Edits to a minibinder against a Pseudovibrio phosphatase

The starting design is a 64-residue minibinder that lays two helices and an N-terminal loop against its target, a low molecular weight phosphatase family protein from Pseudovibrio. Everything said here about structures and binding is computed, not measured.

Target sequence: MQATNLLFVCQTNAFLSLLAEAYCNSIAGPEIRAFSAGPAPASAISKSAKKILFEQGLSEAGLEPKSWDIFALPHAPQPDFLVTLQITNEILLQPNWQVAPKVVHWQLNLNQFDGGSKMTKANATKLFNYISATIDRSLAAGFFSNYMARPPFDLKNIA

Starting design: QPPRSFSGLTIEELRKYKKILERFLKRYEKKKKLSYYGRTFLEWLKKSKAELVDALRKKLEEAQ

Folding the sequences together gives this model.
Amino acid sequence: MQATNLLFVCQTNAFLSLLAEAYCNSIAGPEIRAFSAGPAPASAISKSAKKILFEQGLSEAGLEPKSWDIFALPHAPQPDFLVTLQITNEILLQPNWQVAPKVVHWQLNLNQFDGGSKMTKANATKLFNYISATIDRSLAAGFFSNYMARPPFDLKNIA
Amino acid sequence: QPPRSFSGLTIEELRKYKKILERFLKRYEKKKKLSYYGRTFLEWLKKSKAELVDALRKKLEEAQ
């Protein structure tokens, strides 16, 4: 059975999308595989992300900022879901995917940077708690199920 | 729907993707203690790079 591939995307792939990848893979069963990327990848994972990973007991192994173009190439894992975190205006510049993923916009647009020019630890923790809780609810609800769950009223009307 | 190949890309596109893959692979190959998942992802990236390099070589030969 092929796993359902989730691609978490933020602008630089240095913080929130990497944390989402790490957390999702830490709690998901074998039917879900999470990746992360961005349109303008940073040169390194952020220090804030490393601190959160350490504090949460999550492995840094395999986490690296990367261009979302990689997932449009042959042999790359093909995204089934493109989960956008704080990057809605970049959706118009998507890679030319092999097979278009379903796009899911998780609106994390509460502006936690207005209180300062840099990410604070408190703000980083707040964002991690929000994304991890959102992932928990989505997995528990079967939101990313590889089977197309039939609607409850689709017993006799197959589209 | 079969996957697209590198042969449909221009030389400029192939060079762009080659740079992207090389930059990422250099960092990713240096990662210690990759999981089975991380190793599998690395193998996929290496195969993609090999095909890309071959496609670029063929296109450059055609342009001569």

On the binder's first helix, Y17, I20, L21 and F24 cover the target's D69, I70, L73 and K66, while the binder's R27 and K31 form salt bridges with target E64. On the second helix, F41 sits among the target's F35, K66, F71 and P77, and binder W44 and E51 meet target H75. The N-terminal loop reaches target P74 and Q98. Each candidate is made from the incumbent, the best design so far, and compared with it. All edits are to the binder.

Once L21W+R27W is introduced, the predicted interaction weakens sharply. The candidate cannot be placed on the target with confidence, so its contacts are unknown. Binder L21 had rested against target L73, and R27 had paired with target E64 and hydrogen-bonded to the target backbone at P65. Tryptophan adds bulk at both sites and removes the charge at 27, but the two effects cannot be separated.

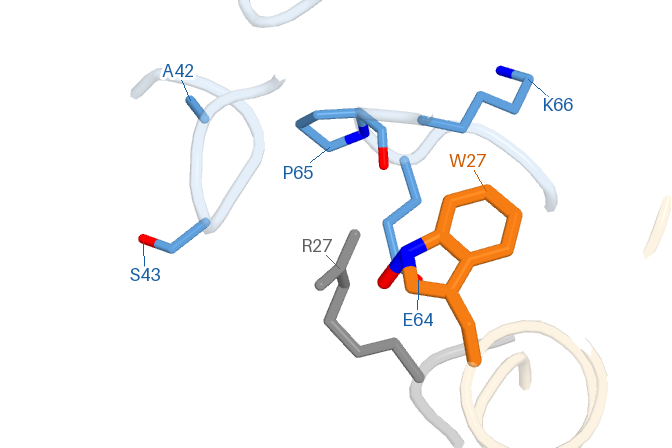
R27W beside target E64, P65 and K66, with the old side chain gray, the new one orange and target residues blue. Dashes in these pictures mark polar contacts in a single prediction; the description keeps to bonds found in a majority of the models.

Bearing S5N+F41Q, the binder is predicted to bind much less strongly, again with no dependable placement. Binder S5 only grazed target P74, whereas F41 filled a largely nonpolar site formed by the target's F35, K66, F71 and P77. A polar amide in place of that ring is the likelier cause, though neither edit is tested alone.

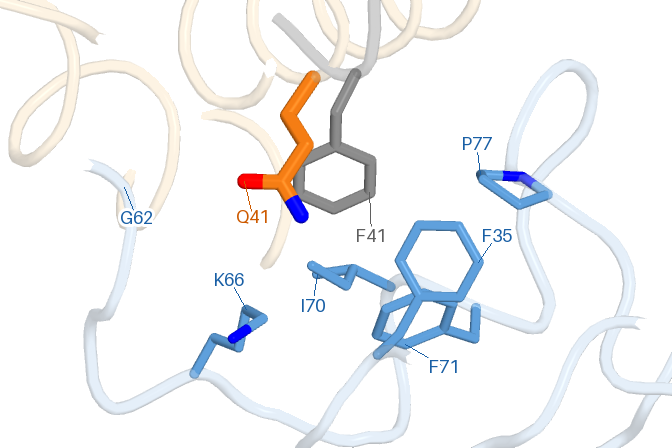
F41Q among target F35, K66, I70, F71 and P77.

Judged against the incumbent, K31Y improves predicted binding. The lysine had a salt bridge to target E64 and a hydrogen bond to the target backbone at L63. Tyrosine gives these up but hydrogen-bonds to E64 and spreads over target A61 and G62, and binder L34 now reaches A61 too. A flat ring probably suits this stretch, where small side chains leave the backbone exposed. K31Y is carried forward.

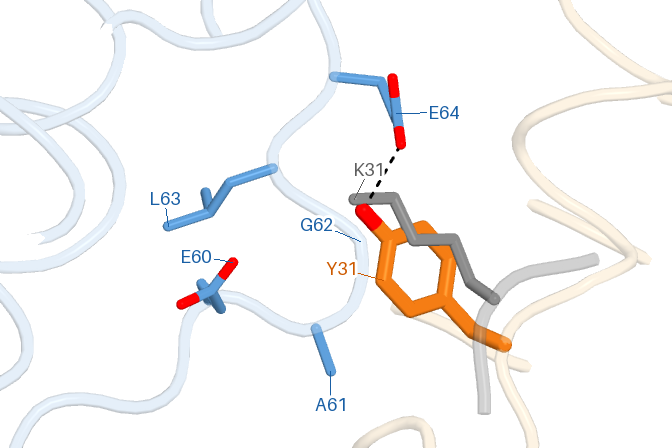
K31Y beside the target loop from E60 to E64.

For S5V+R27Q, predicted binding moves steeply downward. Valine at 5 skims target P74 much as serine did. Glutamine at 27 still touches target E64 and hydrogen-bonds to the target backbone at S43, but cannot form a salt bridge. Binder K30 pairs with E64 instead, and binder F6 leaves target L73. Losing the arginine is the more plausible cause, and the substitute salt bridge does not rescue the candidate.

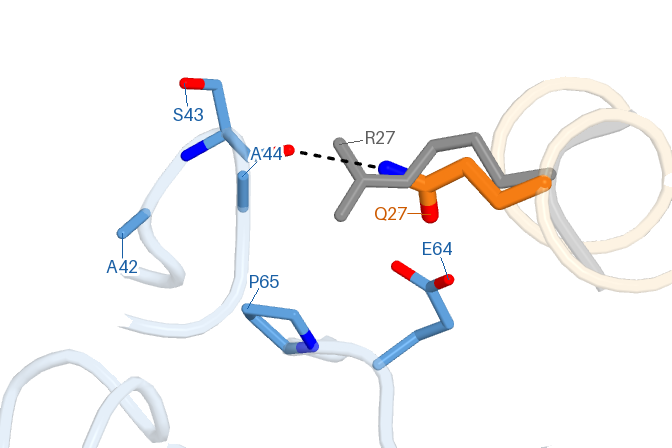
R27Q near target S43, E64 and P65.

With K33L+F41M introduced, the modelled interaction becomes far weaker. Binder position 33 lies at the fringe, hardly reaching target A61 as either lysine or leucine. Methionine at 41 keeps the target's F35 and F71 and touches K66, but loses P77. New hydrogen bonds from binder Y28 and S48 to the target backbone do not compensate, which suggests that a flexible chain is a poor replacement for the ring.

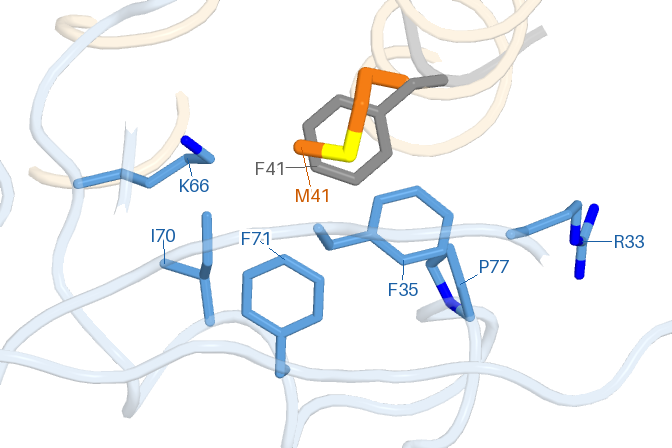
F41M with target F35, K66, F71 and P77.

Carrying Y31L+W44V, the binder is expected to bind far more weakly, and its position on the target is uncertain. Leucine cannot reproduce the hydrogen bond from binder Y31 to target E64. Binder W44 had touched the target's I70, H75, A76 and P77 and bonded to the H75 backbone, and valine has far less reach. The pair does not show which change matters.

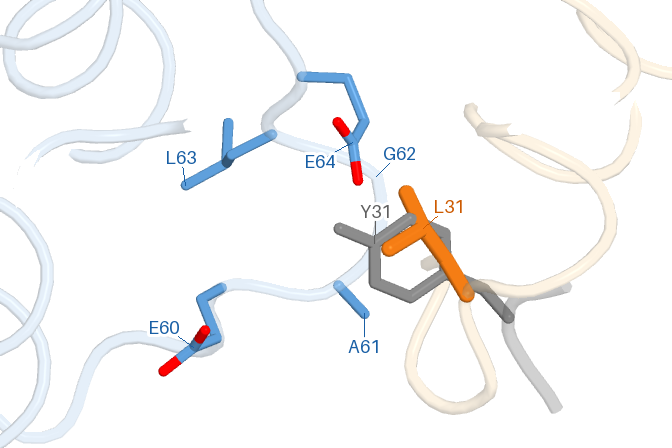
Y31L beside target E60 to E64, with the variant laid onto the earlier design's pose.

Compared with the incumbent, P3L+Y37I gives stronger predicted binding. Binder P3 had leaned against target Q98, and L3 makes a backbone hydrogen bond to it, as may be easier without proline's constraints. Binder Y37 touched only target R33, while isoleucine also reaches N25 and F35. Binder F41 and L45 gain target I70, although binder K16 and I20 lose target D69. A compact side chain at 37 may let the second helix settle more snugly, but the credit belongs to the pair, and both edits are kept.

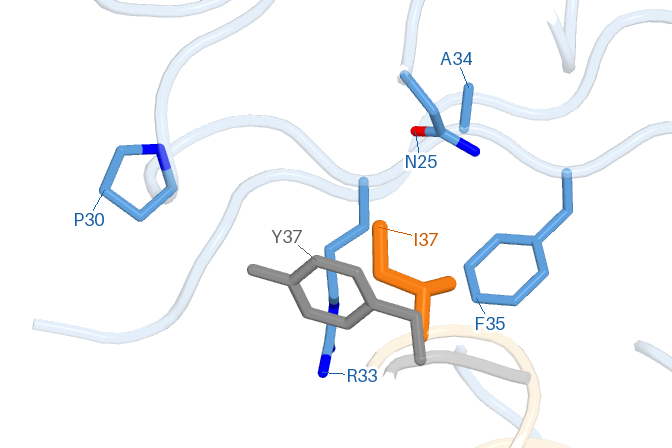
Y37I against target N25, R33 and F35.

F24W sends predicted binding steeply downward. Phenylalanine lay against the target's E64, K66 and I70, and tryptophan trades I70 for P65. Farther away, binder F6 loses target L73, Y17 loses target D69, and R4 loses its backbone bond to target Q98. The larger ring seems to unseat the first helix.

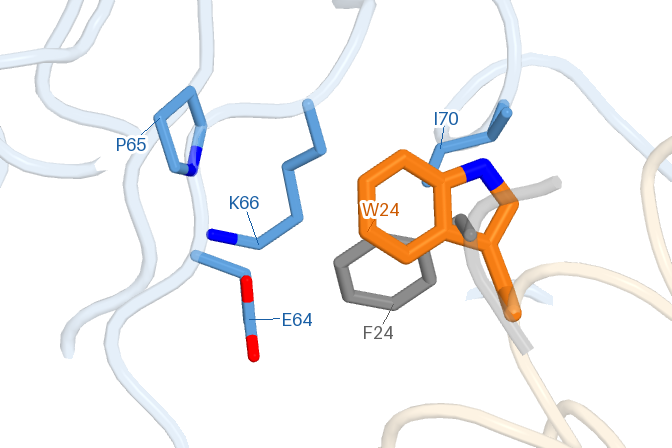
F24W beside target E64, P65, K66 and I70.

Once R4E+Y31I is in place, the predicted interaction weakens greatly. Binder R4 had a backbone hydrogen bond to target Q98, and glutamate merely brushes Q98 and P74. Isoleucine at 31 retains target A61 but loses G62 and E64, including the hydrogen bond. Either edit could be responsible, though the result fits the idea that nonpolar bulk cannot do all the tyrosine does.

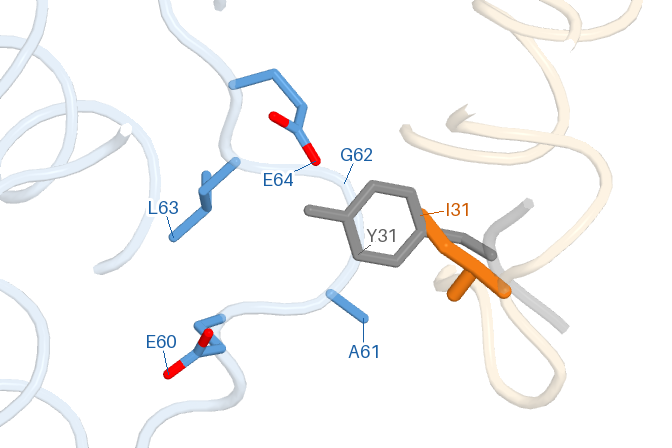
Y31I beside target A61, G62 and E64.

Bearing F41M alone, the binder is predicted to bind much less strongly. Methionine holds the target's F35, K66 and F71 but gives up I70 and P77, and binder Y17 and F24 also lose contacts. This isolates an edit previously made in a pair. The site appears to need the breadth and rigidity of phenylalanine as well as its hydrophobicity.

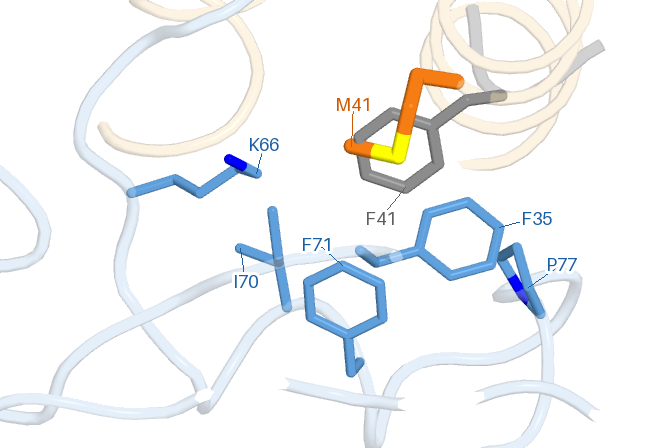
F41M among target F35, K66, I70, F71 and P77.

Against the incumbent, L21M diminishes predicted binding. Both side chains touch target L73, so the local contact does not explain the decline. Elsewhere, binder L45 loses target I70, and W44 exchanges contact with target R33 for a bond to the H75 backbone, hinting at a shift of the second helix.

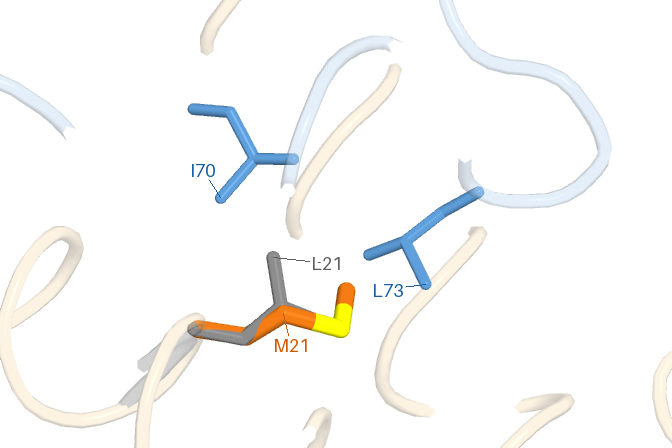
L21M next to target I70 and L73.

For L21Y+F24I, predicted binding stays about level. Tyrosine at 21 keeps target L73 and adds I70, while isoleucine at 24 keeps target K66 and I70 but lets go of E64. Binder I20 loses I70, and the N-terminal loop rearranges around target N96 and Q98. The larger and smaller side chains may offset each other. The incumbent stays.

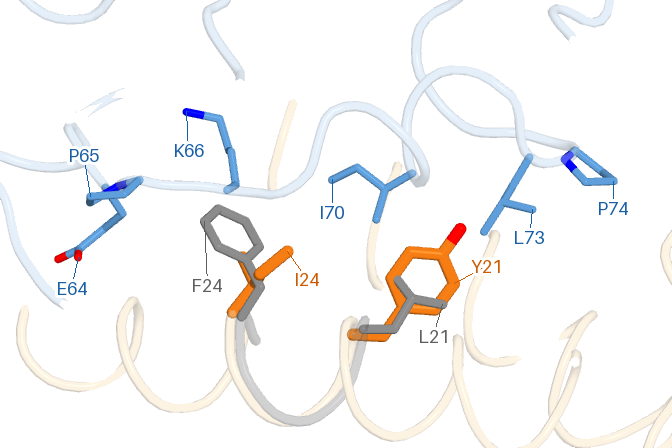
L21Y+F24I with target E64, K66, I70 and L73.

When Y28K is introduced, the computed interaction weakens sharply. Tyrosine rested on target G62, and lysine keeps that contact and even adds a hydrogen bond to its backbone. However, binder I20 loses target I70, F24 loses target E64, and R4 loses its bond to target Q98. The tyrosine may brace the first helix in a way that the new bond cannot replace.

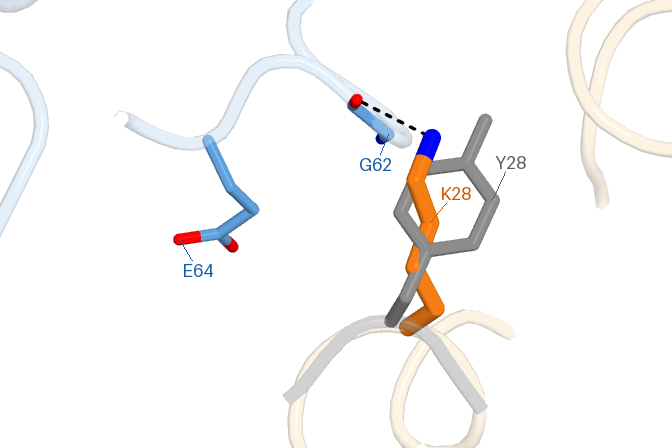
Y28K near target G62 and E64.

With Y28E+E51N, the binder is expected to bind far less strongly, and no reliable arrangement emerges. Glutamate at 28 removes the ring from target G62 and could place a negative charge near target E64. Asparagine shortens and neutralizes binder E51, which had touched and hydrogen-bonded to target H75. Both are plausible liabilities, and neither is isolated.

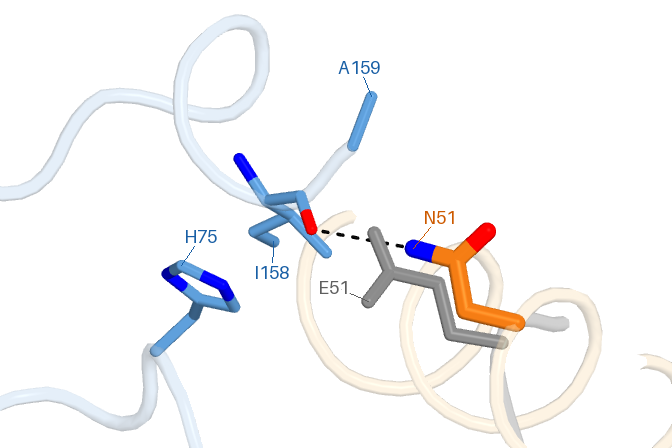
E51N with target H75, I158 and A159.

Judged against the incumbent, K33R makes essentially no difference to predicted binding. Lysine and arginine are both at the limit of contact with target A61, and the only other change is that binder P2 leaves target Q98. A charge-preserving swap at the rim has little to act on, and it is not kept.

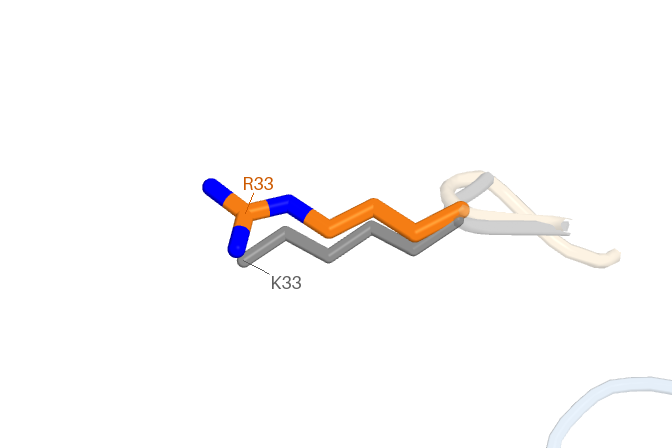
K33R, with no target residue close enough to be drawn.

R27H takes predicted binding sharply downward. Histidine touches and hydrogen-bonds to target E64, but arginine's salt bridge and its bond to the target backbone at P65 are gone. Binder F6 and Y17 also lose target L73 and D69, respectively. Together with the earlier pairs, this single edit suggests that position 27 needs arginine's length and positive charge.

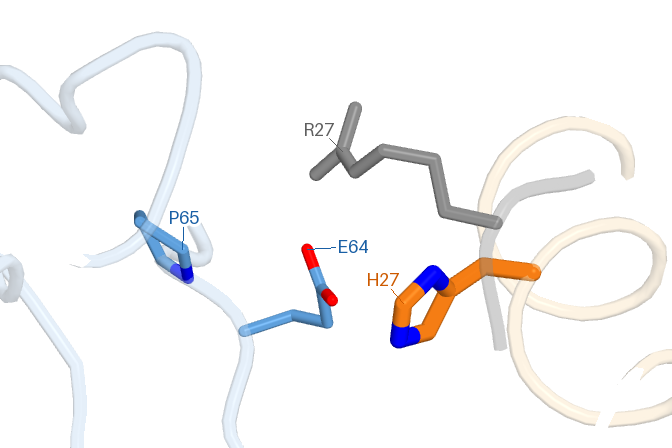
R27H beside target E64 and P65.

Once K33F is introduced, the predicted interaction remains much the same. Phenylalanine reaches target A61 no better than lysine, and contacts elsewhere reshuffle, with binder W44 gaining target I70 as F41 loses it. Binder position 33 seems too far from the target for its chemistry to count, and the incumbent stands.

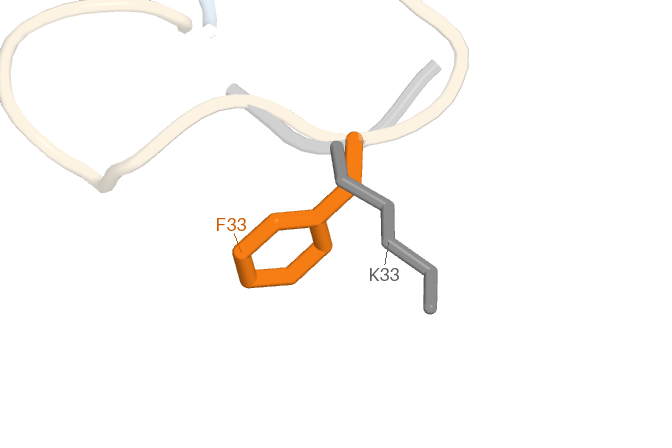
K33F, with no target residue near enough to appear.

Bearing Y28H+I37V, the binder is predicted to bind less strongly. Histidine at 28 touches target E64 in place of G62, and valine at 37 keeps target R33 and F35 but falls short of N25. The salt bridge to target E64 passes from binder R27 to K30. Both edits shrink a contacting side chain, and either could contribute.

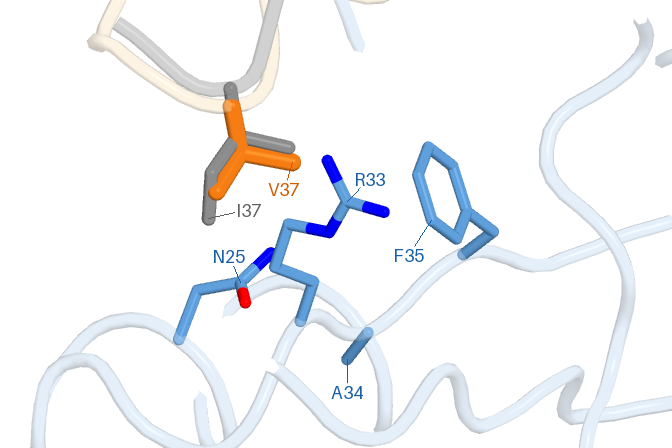
I37V near target N25, R33 and F35.

Compared with the incumbent, W44T confers improved predicted binding. Tryptophan touched the target's R33, H75 and P77, whereas threonine only skirts H75, A76 and P77, and binder L45 gains target A76. The contacts alone do not explain the gain, but removing the bulky ring may let the second helix sit closer. This also casts suspicion on Y31L in the earlier Y31L+W44V pair, although valine and threonine need not behave alike. W44T is kept.

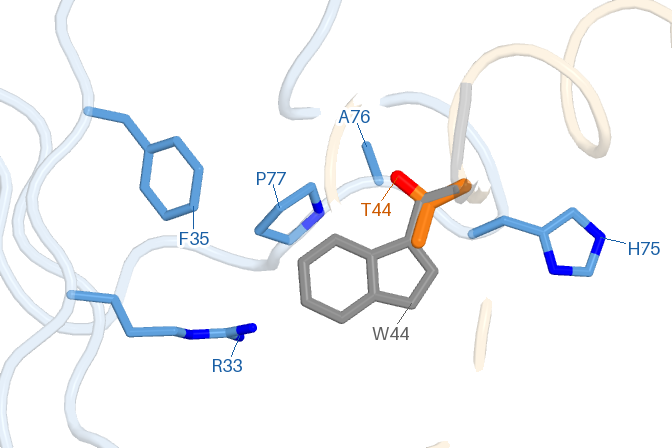
W44T beside target H75, A76 and P77.

The best design overall combines P3L+K31Y+Y37I+W44T. It is predicted to bind far better than the start, and its interface is modelled with confidence.

Final design: QPLRSFSGLTIEELRKYKKILERFLKRYEKYKKLSYIGRTFLETLKKSKAELVDALRKKLEEAQ

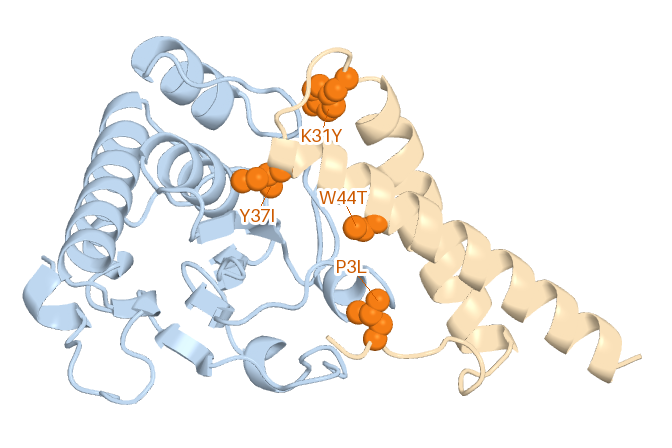
The whole final complex, with the target pale blue, the binder pale orange and the side chains that differ from the start as orange spheres.

The predictions favor a binder that covers the target's nonpolar patch at F35, I70, F71, L73 and P77 with well-fitted side chains. Binder F41 is central, and even methionine is a poor substitute. Binder Y17, I20, L21 and F24 cover the adjoining surface, where tryptophan at 24 and methionine at 21 are disfavored, though L21Y+F24I is tolerated. Along the target loop from A61 to E64, the predictions favor arginine at binder position 27 for the salt bridge, tyrosine at 28 over G62, and tyrosine at 31 for both surface contact and a hydrogen bond.

On the second helix, smaller side chains can be preferable: threonine at 44, and isoleucine at 37 as tested with leucine at 3. In the final model, binder L3 and R4 bond to target Q98 through the backbone, and K47, S48 and E51 gather around target H75, though none of these is tested singly. Binder position 33 offers little. The predictions argue most clearly against replacing F41, R27 or Y28, or enlarging F24, even when the replacement brings a new contact or hydrogen bond.